Engineer: The target is the organic solvent tolerance-like N-terminal domain-containing protein from an unclassified Arcobacter.

Target sequence: MMKYLISLLIITALFSQAKETPKNQLIIDAEQFEAHDNKGLSIFTGNVKMTRVKDKLDSDILEVYMTPLKKGASKQKRVVLKYIAIGNVSFEIFTKGKHYKGRGEKVIYKPTILEYEIIGKGSIKELTEDKTLIGDRIILNQTTGESKVSGNKNKPVRFIMQIESK

Starting minibinder sequence: SEDEISEEEREEAEKLIEEAEKEIEENPDADENKILQEYVKKLQEVAEKYESKYAAYYIFRLFFNLGRGGTVTLTGKRYRLVIPLELQ

Predicted structure:
Amino acid sequence: MMKYLISLLIITALFSQAKETPKNQLIIDAEQFEAHDNKGLSIFTGNVKMTRVKDKLDSDILEVYMTPLKKGASKQKRVVLKYIAIGNVSFEIFTKGKHYKGRGEKVIYKPTILEYEIIGKGSIKELTEDKTLIGDRIILNQTTGESKVSGNKNKPVRFIMQIESK
Amino acid sequence: SEDEISEEEREEAEKLIEEAEKEIEENPDADENKILQEYVKKLQEVAEKYESKYAAYYIFRLFFNLGRGGTVTLTGKRYRLVIPLELQ
């Protein structure tokens, strides 16, 4: 099997997508980069900023987990399995006509199911209707816009909304 | 804009990645990790020549395509990586 043909297609696709920066490309900026290729792991450290269109996330550390590369494989589809943001995490996302801002100590994003999990002193605010959810563990589904809270029984969930006055 | 890769820088980086692929394929008895680390150096030099933040991106692409088991650390500057849609 000719590896050159497969490799050329992969290289060309990656460069072509870098030229089309404003679309659904995810841009990660940081002060340190580590690549651990046989683990499928990239680690960004230091004032990390991650952006996609209007969506933003800031953190101290960002881990990117990709499908591990198998030795000897000439063809292998690789995708990002999850992103893990750690330390002073804040984010802003737009989905289903809604505008969310959130924070936590750790945020896990799984792009295959479009799900955010906020862990540790989590809060998320929906800015259109001024609703706030506070909890130790919050799950937000980007496709539906639904939020769920799960956590331990010693840390109560708080839901804050404005009560319309008439 | 200041965040775009210039045509000249992109062409130099692409050529280096293609050369690395060729060198590995044409030298099946060679130490592939040694070849990859020499091209990591060359790609860092391209980014430095153009005062570019894309060294991490070039190394990501090198390892993504050739993936022979390696570790690289970049520090001392601010770095940018672009993850395309089909990987997300």

Analyst: All structures and binding outcomes here are computed predictions, not assay measurements.

Engineer: What does Tyr57→Phe + Arg61→Ile + Tyr79→Asp do to the starting binder?

Analyst: It brings a large predicted loss. Binder Tyr79 pairs its backbone with target Ala30 and rests against Glu31, while the other two make no lasting contact. The variant has no reliable placement. Aspartate may be repelled by target Glu31, but this step doesn't isolate it.

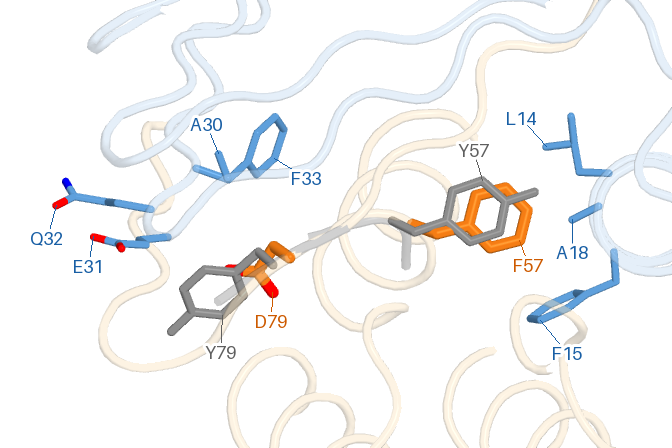
Tyr79→Asp and Tyr57→Phe with target Ala30, Glu31 and Phe33, showing old side chains in gray, new ones in orange and target residues in blue. Throughout, dashed lines are the polar contacts of just the one model drawn; the discussion ignores those that don't recur across predictions.

Engineer: What about Phe63→Leu + Ile83→Ala?

Analyst: A large predicted loss. In the parent, binder Phe63 lies against target Ala35 and Asp37, and binder Ile83 against target Leu26 and Tyr83. No dependable complex emerges, perhaps because the smaller side chains leave those surfaces poorly covered.

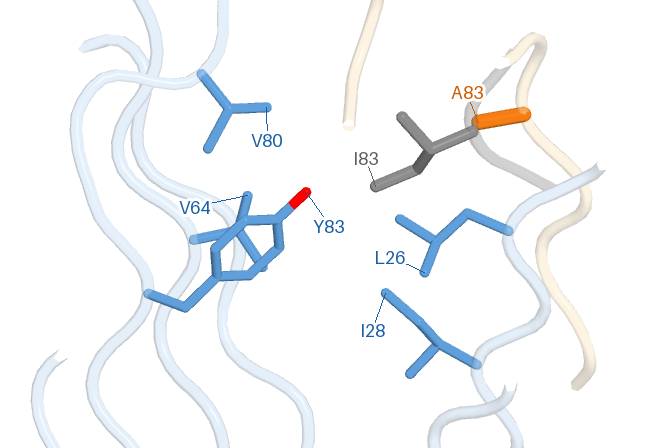
Ile83→Ala with target Leu26, Ile28 and Tyr83.

Engineer: And Gly70→Glu + Gly76→Ala + Tyr79→Phe?

Analyst: The predicted loss is large. Binder Gly70 and Tyr79 form backbone hydrogen bonds with target Asp37 and Ala30, and Gly76 grazes target Glu31. The new arrangement is uncertain. The loops may need glycine's flexibility, though the missing tyrosine hydroxyl could also matter.

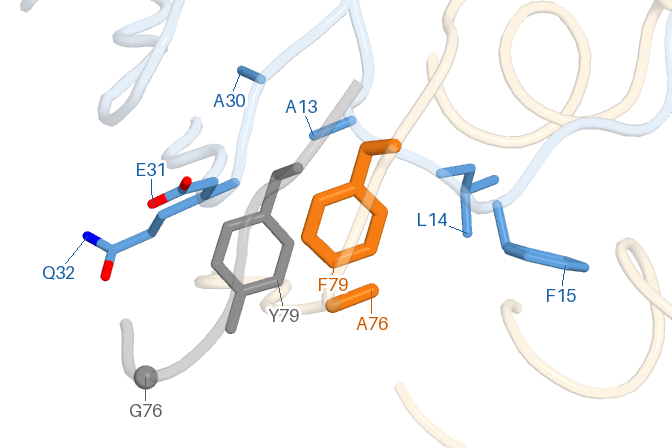
Tyr79→Phe and Gly76→Ala with target Ala30, Glu31 and Gln32.

Engineer: How does Leu85→Glu fare?

Analyst: It gives a predicted gain and becomes the parent. Leucine in this binder loop only touches target Asn24; glutamate keeps that contact and adds a hydrogen bond. A carboxylate plausibly suits this polar neighbor better than a hydrocarbon does. Binder Gln88 also settles against target Leu26.

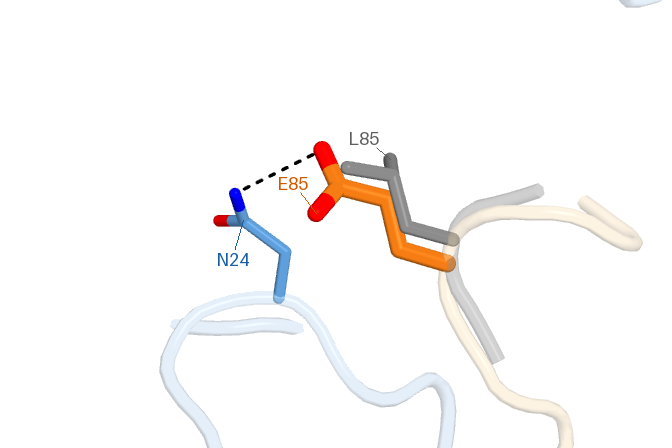
Leu85→Glu with target Asn24.

Engineer: With Glu85 in place, what does Val82→Thr do?

Analyst: It causes a large predicted loss. Both residues sit against target Gln25 from the binder's second strand, so the contacts don't explain it. Threonine replaces a methyl with a hydroxyl, which suggests that nonpolar surface matters here.

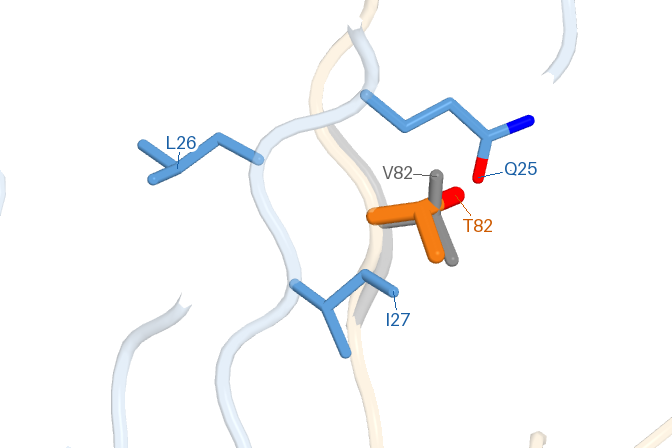
Val82→Thr with target Gln25, Leu26 and Ile27.

Engineer: What comes of Leu81→Met + Ile83→Leu + Leu87→Gln?

Analyst: A large loss is predicted. Binder positions 81 and 83 keep their backbone pairing, and Leu83 adds contact with target Tyr83. However, Met81 loses target Phe33 while keeping Phe44, and Gln87 loses the backbone bond to target Val80. Either missing contact might contribute.

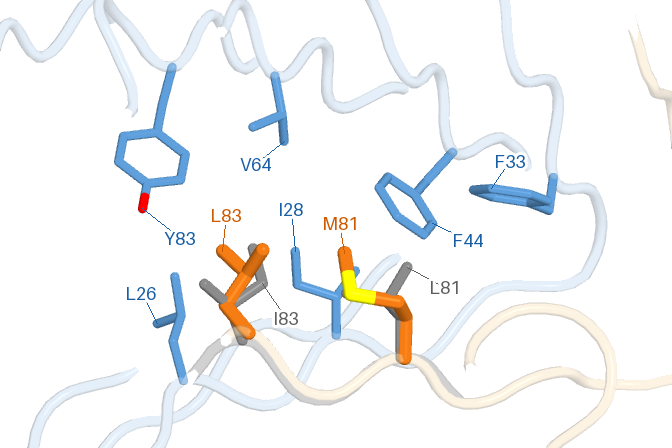
Ile83→Leu and Leu81→Met with target Leu26, Phe33, Phe44 and Tyr83.

Engineer: And Ser1→Asp + Leu74→Glu + Leu81→Met?

Analyst: This step is also a large predicted loss, with no trustworthy binding geometry. Binder Ser1 has no stable partner, but Leu74, in the first strand, pairs with target Phe33 and shares its surface with binder Leu81. Burying a charge beside that ring is probably costly, though the methionine may contribute too.

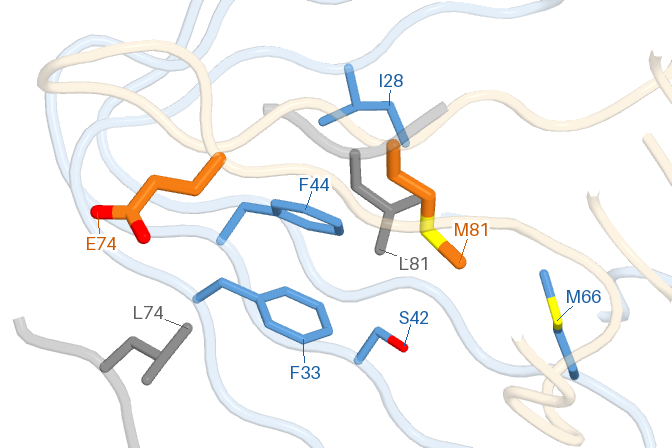
Leu81→Met and Leu74→Glu with target Ile28, Phe33 and Phe44.

Engineer: What about Glu7→Ala + Leu74→Met?

Analyst: Again a large predicted loss, and the binder's placement is unresolved. Its Glu7, in the first helix, makes no persistent target contact. Flexible methionine may fit target Phe33 less well than branched leucine, but an effect from the helix can't be excluded.

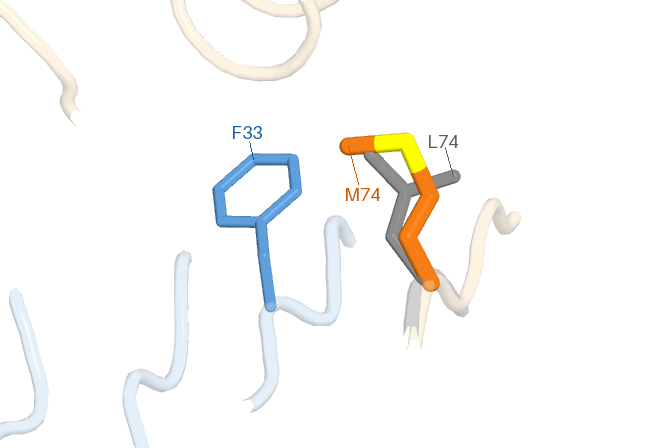
Leu74→Met with target Phe33.

Engineer: How does Ala56→Ser compare with the parent?

Analyst: That substitution alone produces a large predicted loss. Serine, in the binder's third helix, touches target Phe33 just as alanine does, and binder Thr75 and Tyr79 even gain contact with target Gln32. My inference is that a hydroxyl is poorly accommodated against the nonpolar ring.

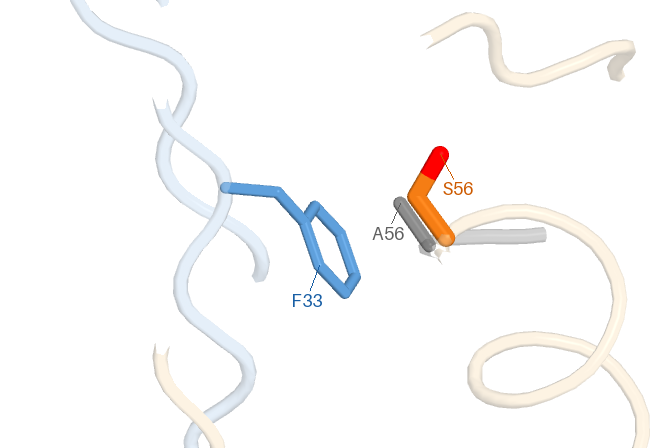
Ala56→Ser with target Phe33.

Engineer: What happens with Glu2→Phe + Arg68→Phe + Ile83→Leu?

Analyst: A predicted gain, and all three carry forward. Binder position 2, previously unengaged, reaches target Thr21. Phe68 keeps the loop's backbone bond to target Asp37 and adds one to Asn38, while Leu83 preserves the contacts with target Leu26.

Elsewhere, binder Thr71 gains a hydrogen bond to target His36, while binder Gly70 and Arg78 lose theirs to target Asp37 and Asp29. The rearranged loop may help, but no single substitution can take the credit.

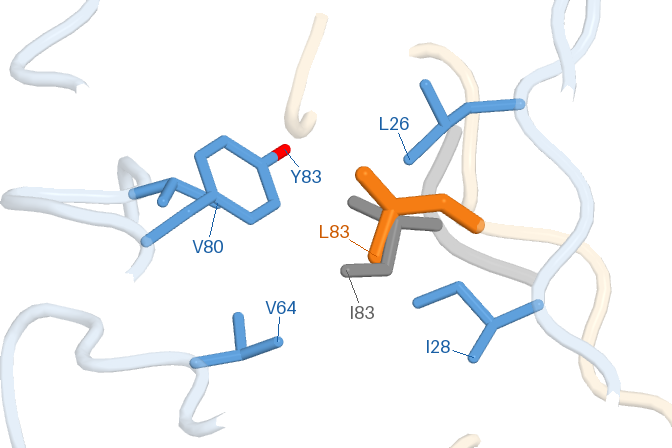
Ile83→Leu with target Leu26, Ile28 and Tyr83.

Engineer: On that parent, what does Phe63→Tyr + Arg80→Lys + Glu86→Asp do?

Analyst: It leads to a large predicted loss, without a credible docked structure. In the parent, Phe63 covers target Ala35 and Asp37, Arg80 lies along target Ile27 and forms a salt bridge with Asp29, and Glu86 only brushes target Arg78. The added hydroxyl may crowd the interface, or lysine may reproduce arginine's contacts poorly.

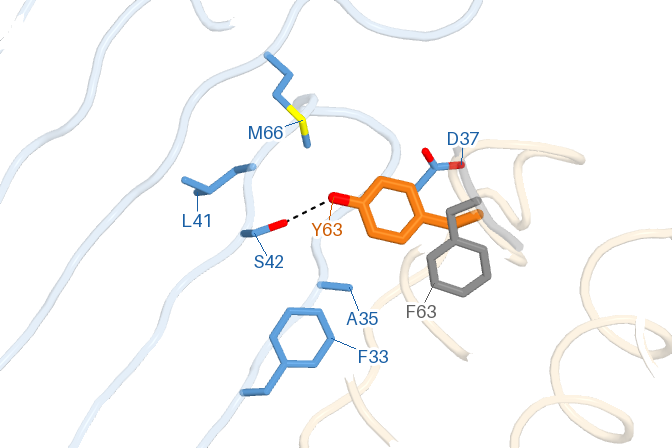
Phe63→Tyr with target Ala35, Asp37 and Met66.

Engineer: And Glu14→Pro + Phe63→Leu + Leu81→Tyr?

Analyst: The prediction is a large loss, and the new contacts can't be assigned. Tyrosine may be too bulky where binder Leu81 meets target Phe33 and Phe44, and Leu63 removes the ring against target Ala35. Binder Glu14 has no regular target partner, but proline could disrupt its helix.

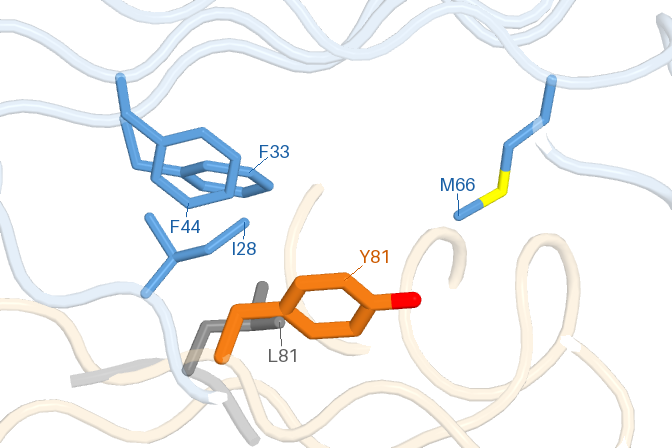
Leu81→Tyr with target Ile28, Phe33 and Phe44.

Engineer: What about Val82→Ile + Leu83→Ile?

Analyst: This pair yields a predicted gain and becomes the parent, restoring the original Ile83. The two positions keep their contacts with target Gln25 and Leu26. Binder Glu85 regains packing against target Asn24 and binder Gln88 bonds to that residue's backbone, while binder Arg78 and Leu87 shed some packing. Isoleucine is nonpolar and favors strands, which may help at either position.

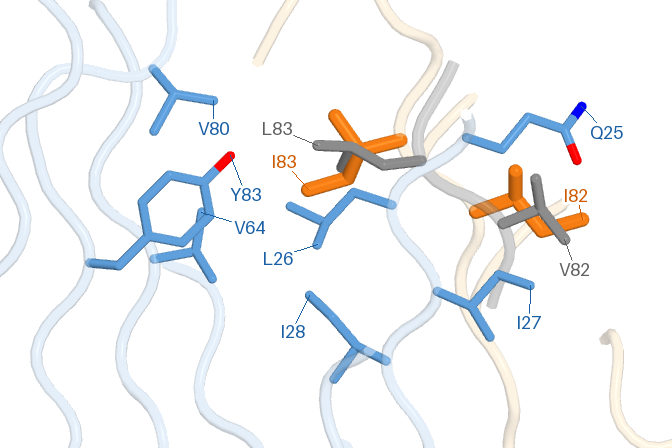
Leu83→Ile and Val82→Ile with target Gln25, Leu26 and Ile27.

Engineer: How does Leu87→Glu turn out?

Analyst: As a predicted loss. Leucine only skims target Arg78 and Val80. Glutamate makes a backbone bond with that valine, but binder Phe64 loses its backbone hydrogen bond to target Arg78. The trade may be unfavorable.

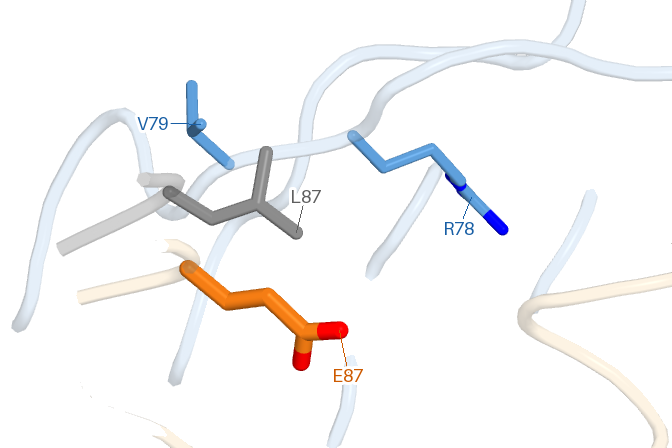
Leu87→Glu with target Arg78 and Val79.

Engineer: And Phe64→Met + Leu81→Ile + Leu87→Phe?

Analyst: A loss is predicted, so the parent stays. Binder Met64 keeps target Met66 but loses both packing and a hydrogen bond with target Arg78. Ile81 retains leucine's contacts, and Phe87 engages target Lys77 and Val80. Binder Phe60 and Phe63 gain packing, while Phe68 loses its bond to target Asn38. The lost interactions may outweigh the new ones.

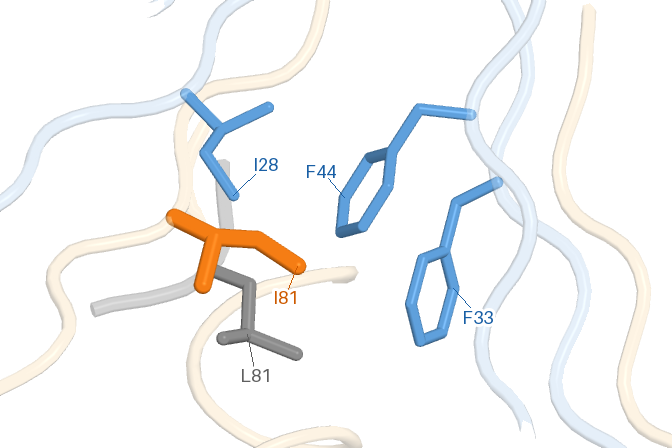
Leu81→Ile with target Ile28, Phe33 and Phe44.

Engineer: Which design is best overall?

Analyst: The one from the Val82→Ile + Leu83→Ile step, a large predicted gain over the start. Its net substitutions are Glu2→Phe + Arg68→Phe + Val82→Ile + Leu85→Glu.

Final sequence: SFDEISEEEREEAEKLIEEAEKEIEENPDADENKILQEYVKKLQEVAEKYESKYAAYYIFRLFFNLGFGGTVTLTGKRYRLIIPEELQ

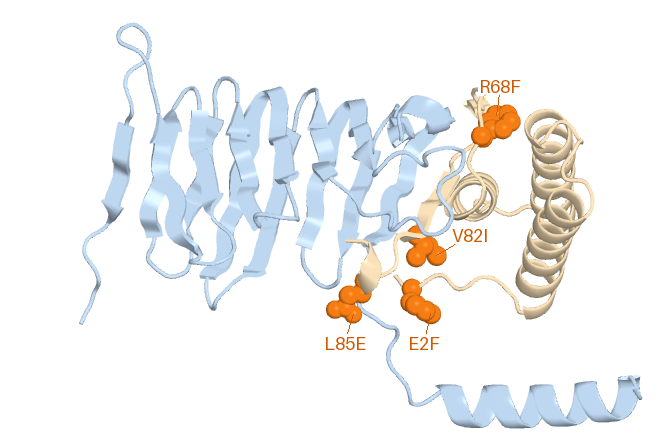
The final complex, with the target in pale blue, the binder in pale orange and side chains that differ from the start as orange spheres.

Engineer: What does this target want from a binder?

Analyst: The predictions favor backbone pairing along its strand from Leu26 to Ala35, supplied by binder Val72, Leu74, Tyr79, Leu81 and Ile83. They also favor nonpolar side chains around target Phe33, here binder Ala56, Ile59, Leu74 and Leu81. The binder's aromatic Phe60, Phe63 and Phe64 cover target Met66, Ala35 and Arg78, and its Arg80 complements target Asp29. Valine or isoleucine suits binder position 82, and glutamate at 85 suits target Asn24.

The clearest things to avoid, each a predicted loss on its own, are serine at binder position 56, threonine at 82 and glutamate at 87. Replacing binder Phe63, Leu74, Tyr79 or Leu81 always accompanies a predicted loss, though only in combined substitutions, so the case for keeping each is less direct.